# Mutating a minibinder against a STAS domain-containing protein

The target is a STAS domain-containing protein from Alteromonadaceae.

Target sequence: MSALRLESTATGEFCLCGDFTRDNLTQVEDSQAQFWQQDRLKLNLAEVSRADMAGLAWLIDLVSQARHKSVSLQLENVPETLLKLAKISDVQELLPLQ

Starting binder: SNEEEEAEFYKLIAEAIYNVLKRFKELKKEGIDEEEREAYIELIAGLLKILRRLAKELSEGEGEKLMKKIAERLKEAFKEAEEEQ

The two are predicted to dock like this:
């Protein structure tokens, strides 16, 4: 059973679901290729249960890749745990939080 | 331009690494616990990995120039930490 999964909910829209933590990140790496097949990407985080600093770094890396590929990335329902991690690390400005 | 935007984001990542390292050093003075220490190291390592990839994607001279600036800042921060013992 995957502790972290990526589900397509519509064209260019995905849900990241489960434990968004270091040990689980490899479970969604193959799915990332789907992100880059459209001009706009929405990633819904409402179903993220837990998150850590590795998850935060993964998300910042996703922002970097989107910028490189000229894909407009939108994050939806960013969980409070990720917001707190970004605040205490002073990296909030790296995320597209609106 | 795409290269100009990537260079801008590269600078933001570099500034974030510096700020995270600075905060990490302050927390060490205040008595950071082991779980917090490992979390900050993991974040710094992740940001450095992103930075190295971005440097390879920039034009040849631009990425190297920025990496040299970051290395110098890190070296200075490390030197300051040693002197403040």
């Amino acid at each position: 059973m995957s502790a972290l999964r990526l589900e397509s909910t519509a064209t260019g829209e995905f849900c990241l679901c489960g434990d968004f933590t270091r040990d689980n990140l490899t479970q969604v790496e193959d799915s990332q290729a789907q992100f880059w097949q459209q001009d706009r990407l929405k990633l819904n985080l409402a179903e993220v249960s837990r998150a850590d600093m590795a998850g935060l770094a993964w998300l910042i890396d996703l922002v970097s890749q989107a910028r490189h590929k000229s894909v407009s990335l939108q994050l939806e329902n960013v969980p409070e745990t990720l917001l707190k991690l970004a605040k205490i690390s002073d990296v909030q400005e790296l995320l597209p939080l609106q | 331009s795409n290269e100009e935007e990537e260079a801008e984001f590269y600078k933001l990542i570099a500034e974030a690494i510096y700020n995270v390292l600075k905060r990490f050093k302050e927390l060490k003075k205040e008595g950071i616990d082991e779980e917090e220490r490992e979390a900050y190291i993991e974040l710094i390592a992740g940001l450095l990995k992103i930075l190295r990839r971005l440097a390879k994607e920039l034009s040849e001279g631009e990425g190297e120039k920025l990496m040299k600036k970051i290395a110098e800042r890190l070296k200075e921060a490390f030197k300051e930490a040693e002197e403040e013992q």

All structures and binding outcomes here come from computation rather than measurement.

## Trial 1: What do E to Q at positions 6 and 57, E to D at position 42 and I to F at position 50 do?

Prediction: The variant scores far below the starting design.

Originally, binder E6 and E57 meet target H68, binder E42 forms a salt bridge with target R22, and binder I50 rests against target I60 and D61. The variant cannot be placed reliably on the target. Phenylalanine may crowd the interface, but no single mutation can be blamed.

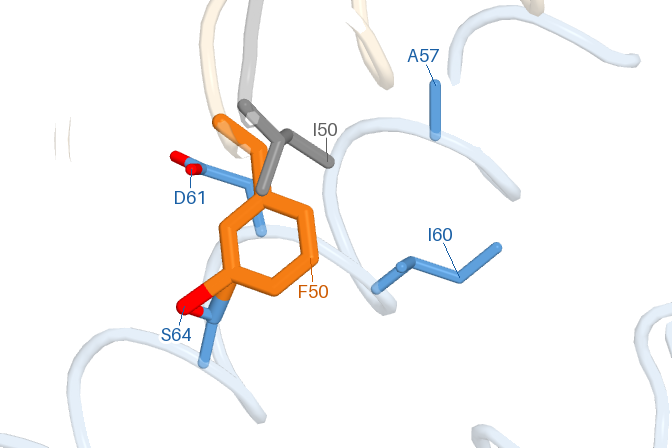
I to F at position 50 (old side chain gray, new orange), with target A57, I60, D61 and S64 in blue. Throughout, dashed lines are the polar contacts of just the one model drawn; some don't hold up in repeat predictions, and the text doesn't count them.

## Trial 2: What about N to R at position 19?

Prediction: It scores about level with the start, so N19 stays.

Asparagine only grazes target D90. Arginine hydrogen-bonds to that residue's backbone and forms salt bridges with target D90 and E93, yet these extra contacts bring no clear gain.

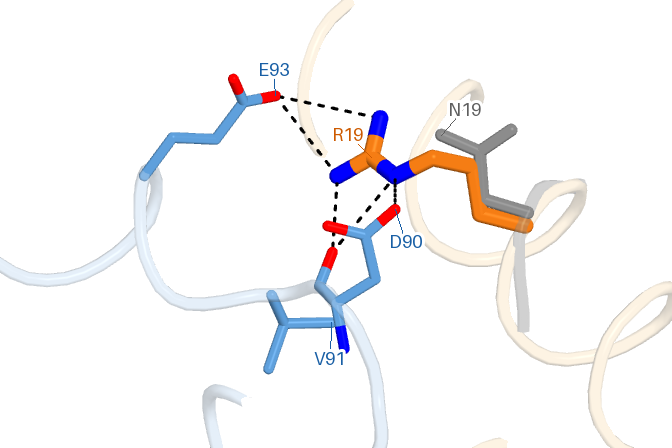
N to R at position 19, with target D90, V91 and E93.

## Trial 3: How does L to V at position 43 fare?

Prediction: Valine scores far below the start.

Binder L43, on the second helix, nestles against target M53, L56 and A57. With valine, the binding arrangement becomes uncertain, perhaps because the shorter side chain cannot fill this hydrophobic patch.

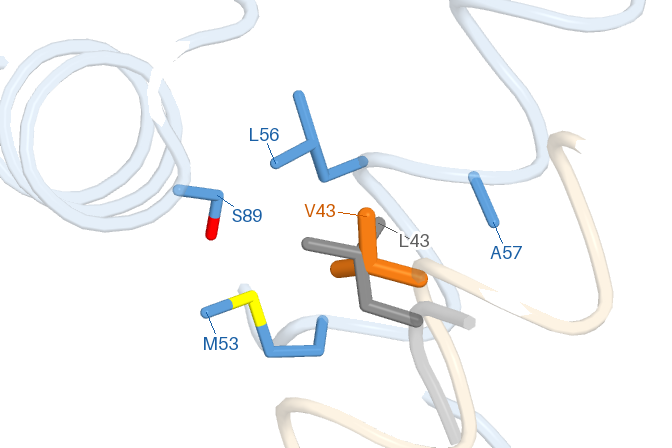
L to V at position 43, with target M53, L56, A57 and S89.

## Trial 4: What happens with L to F at position 47?

Prediction: This mutation scores below the start.

Binder L47 lies against target I60. Phenylalanine is also hydrophobic, but yields no dependable model of the complex. Its rigid ring may fit the space poorly.

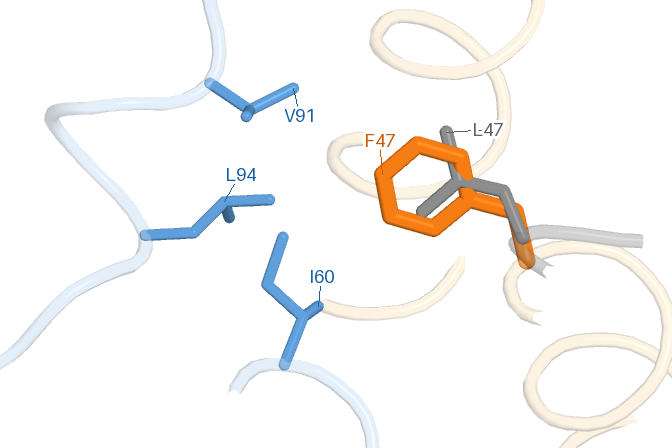
L to F at position 47, near target I60, V91 and L94.

## Trial 5: And L to V at position 47?

Prediction: It scores far below the start, which remains the best design so far.

The binder's placement is again uncertain, and valine may fall short of target I60. With both larger and smaller replacements losing, leucine's shape seems to matter.

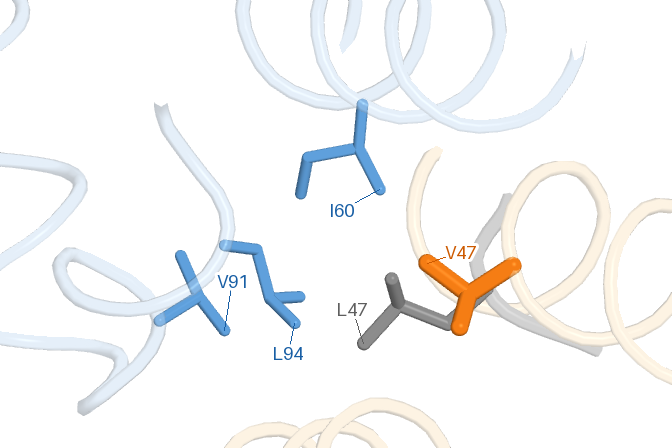
L to V at position 47, near target I60, V91 and L94.

## Trial 6: What comes of R to F at position 23, Y to R at position 40, L to V at position 43 and L to M at position 54?

Prediction: Together they score far below the start.

Beforehand, binder R23 and Y40 hydrogen-bond to the backbone of target I88, and binder L54 skims target S64. Afterward, no reliable complex emerges. Valine at position 43 is damaging alone and could account for the drop, leaving the other mutations unjudged.

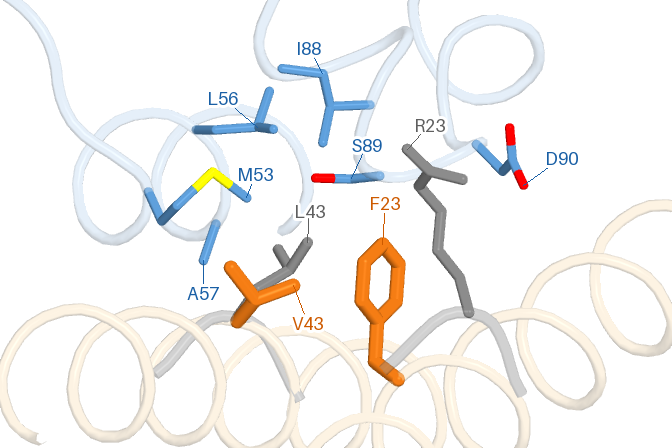
L to V at position 43 and R to F at position 23, with target M53, L56, A57, I88, S89 and D90.

## Trial 7: What does F to W at position 9 do?

Prediction: The variant scores far above the start and becomes the best design so far.

On the binder's first helix, F9 sits against target V63, S64 and R67. Tryptophan keeps those contacts, reaches target L94 and hydrogen-bonds to target S64. Its larger ring system, with a polar NH, probably suits this mix of greasy and polar residues. Binder Y40 also gains contact with target S89.

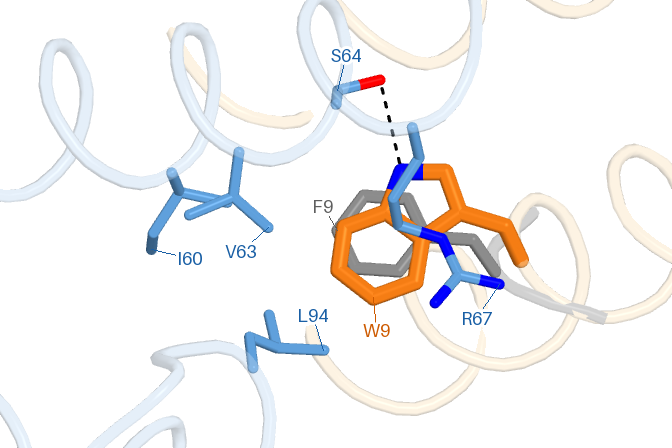
F to W at position 9, with target I60, V63, S64, R67 and L94.

## Trial 8: How about L to N at position 54?

Prediction: Asparagine scores far below the best design so far.

Both residues only brush target S64, and asparagine also brushes target H68. Elsewhere, binder Y40 loses its contacts with target I88 and S89, while binder N19 gains a hydrogen bond to target D90. The local contacts explain little; polar asparagine may unsettle the binder's own helix or core.

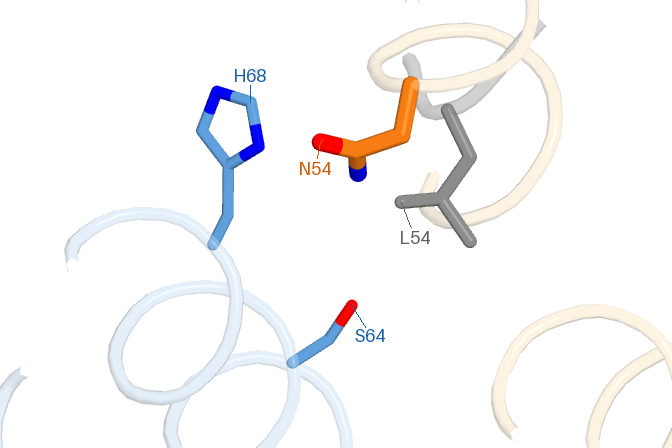
L to N at position 54, near target S64 and H68.

## Trial 9: And L to I at position 54?

Prediction: It scores on a par with the best design so far, and L54 stays.

Isoleucine makes the same glancing contact with target S64. This fits the idea that the position needs hydrophobic bulk mainly to support the binder itself.

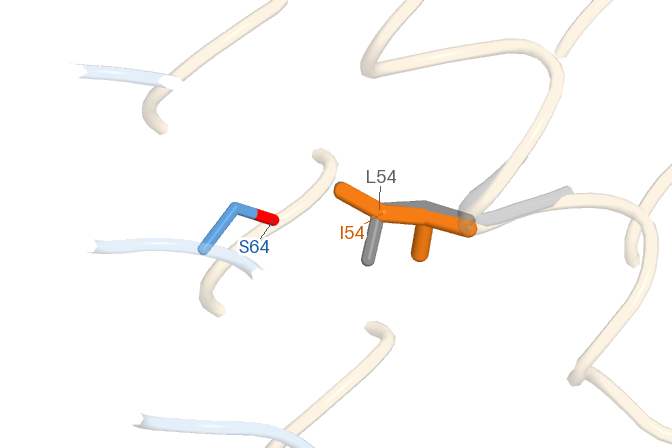
L to I at position 54, near target S64.

## Trial 10: What follows from E to Q at positions 38 and 57?

Prediction: The pair scores above the best design so far, and both are kept.

Binder position 38 has no consistent target contact before or after, while position 57 stays against target H68. Some packing is lost elsewhere, and binder E42 now sits near the like-charged target D52, so the contacts do not explain the gain. Shedding two negative charges may ease repulsion from the target's acidic residues.

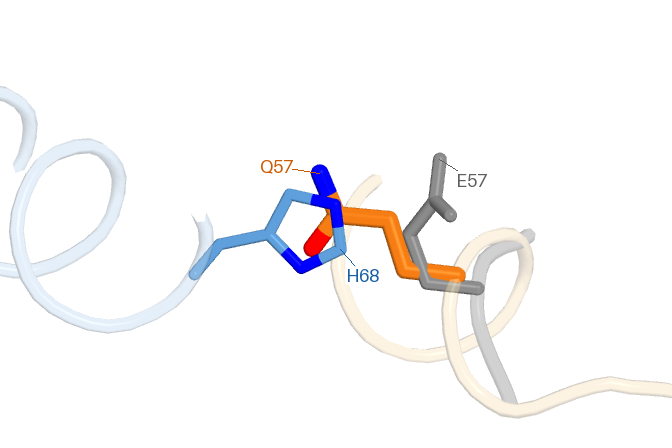
E to Q at position 57, beside target H68.

## Trial 11: How does E to D at position 42 fare by itself?

Prediction: Aspartate scores above the best design so far and carries forward.

It preserves the salt bridge to target R22 and restores packing against target A54, though target D52 remains close. The shorter acid may fit more snugly. This mutation was also in trial 1, a reminder that a losing combination can contain a useful change.

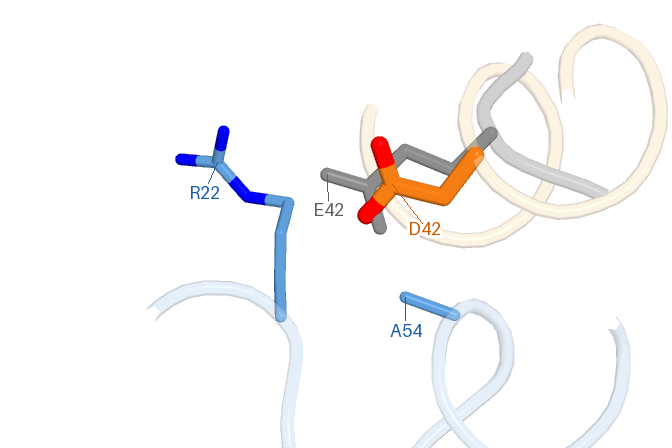
E to D at position 42, with target R22 and A54.

## Trial 12: What about R to Y at position 23 with R to F at position 53?

Prediction: This combination scores far below the best design so far.

Binder R23 by now only grazes target I88, but binder R53 forms a salt bridge with target D61. The aromatic replacements leave the complex uncertain. Removing that charge pair is a plausible cause, though neither mutation is tested alone.

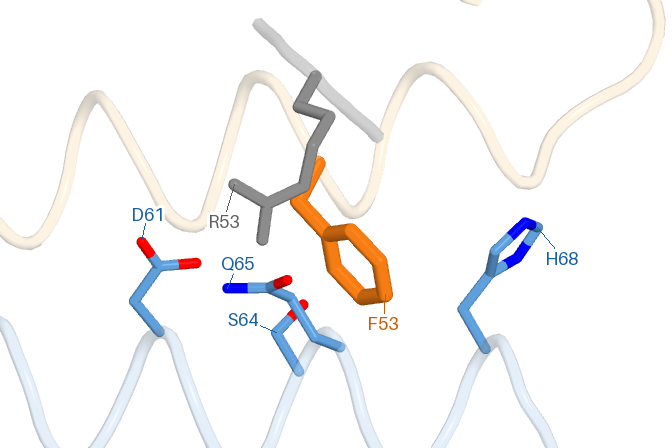
R to F at position 53, overlaid on the earlier design's pose, with target D61, S64, Q65 and H68.

## Trial 13: What happens with Y to F at position 40?

Prediction: Phenylalanine scores below the best design so far.

Either ring rests on target M53, while binder D42 loses its packing against target R22. Tyrosine's hydroxyl seems useful, although its contacts at this stage do not show why.

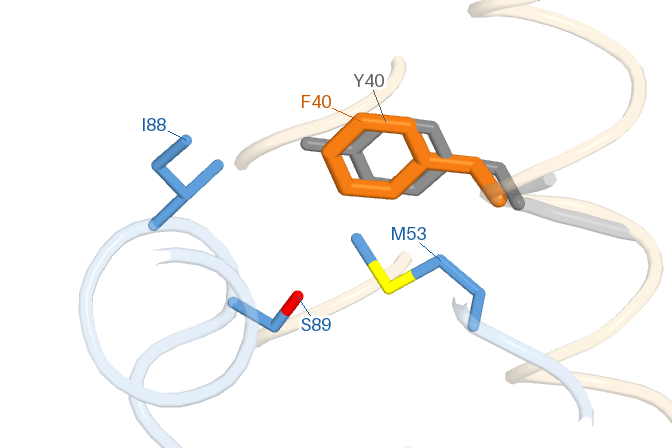
Y to F at position 40, with target M53, I88 and S89.

## Trial 14: What does E to S at position 6 do?

Prediction: The result scores below the best design so far.

Binder E6 hydrogen-bonds to target H68, whereas serine makes no lasting target contact. It is probably too short to span the gap.

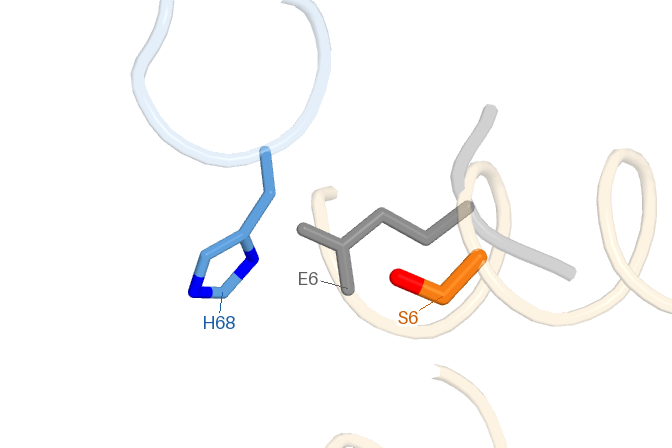
E to S at position 6, with target H68.

## Trial 15: What comes of I to L at position 13, A to K at position 16, V to S at position 20 and A to Q at position 39?

Prediction: The set scores above the best design so far, and all four are kept.

Binder A16 only skims target V91 and L94. Lysine forms salt bridges with target D90 and E93, hydrogen-bonds to the D90 backbone and lies along target L94. Binder Q39 retains alanine's contact with target M53, adding a hydrogen bond to its backbone and packing against target D52.

Binder L13 touches target L94 less than isoleucine does, and position 20 stays marginal. Elsewhere, binder L12 gains target E93 and L94, while binder L43 loses target A57. The new polar contacts may drive the gain, but the trial cannot divide the credit.

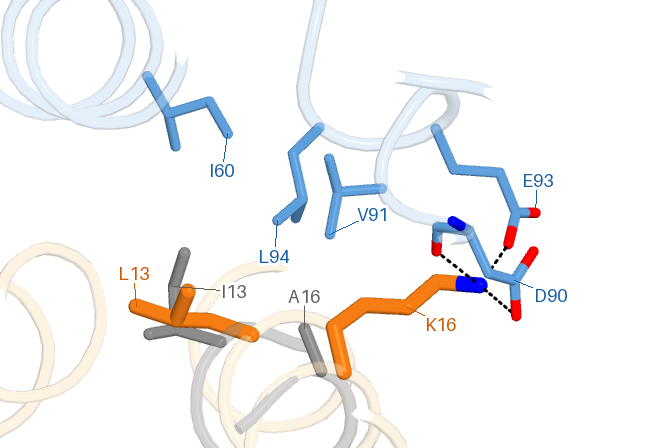
A to K at position 16 and I to L at position 13, with target I60, D90, V91, E93 and L94.

## Trial 16: How do E to G at position 6 and N to A at position 19 fare?

Prediction: They score far below the best design so far.

The light contacts of binder E6 with target H68 and binder N19 with target D90 disappear. Among other shifts, binder L43 loses target L56 and binder Q38 loses target R22. Glycine may loosen the first helix, but its effect cannot be separated from alanine's.

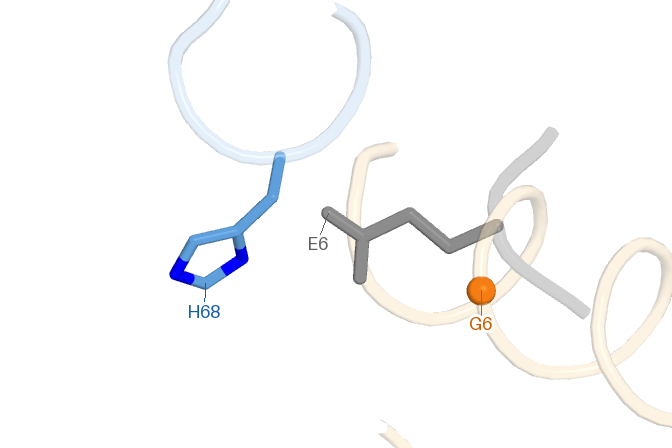
E to G at position 6, with target H68.

## The final design

The overall best comes from trial 15. It scores far above the start and has a confidently predicted interface, carrying the new residues W9, L13, K16, S20, Q38, Q39, D42 and Q57.

Final sequence: SNEEEEAEWYKLLAEKIYNSLKRFKELKKEGIDEEERQQYIDLIAGLLKILRRLAKQLSEGEGEKLMKKIAERLKEAFKEAEEEQ

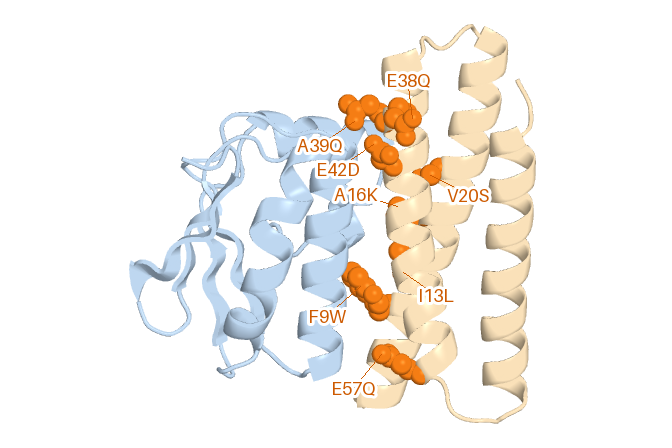
The final complex, with the target pale blue, the binder pale orange and mutated side chains as orange spheres.

## What this target wants from a binder

The predictions favor a hydrophobic center with well-matched shapes: binder W9 against target V63, S64, R67 and L94, binder L43 against target M53 and L56, and binder L47 against target I60, alongside binder I50.

Around it, they favor complementary charges. Binder D42 pairs with target R22, binder R53 with target D61, and binder K16 with target D90 and E93, though the last two are tested only in combinations. Tyrosine is preferred to phenylalanine at binder position 40, and glutamines at 38, 39 and 57 belong to favorable sets.

The predictions argue against valine at binder positions 43 or 47, phenylalanine at 47, asparagine at 54 and shortening E6. Extra salt bridges alone, as with binder R19, do not guarantee stronger predicted binding.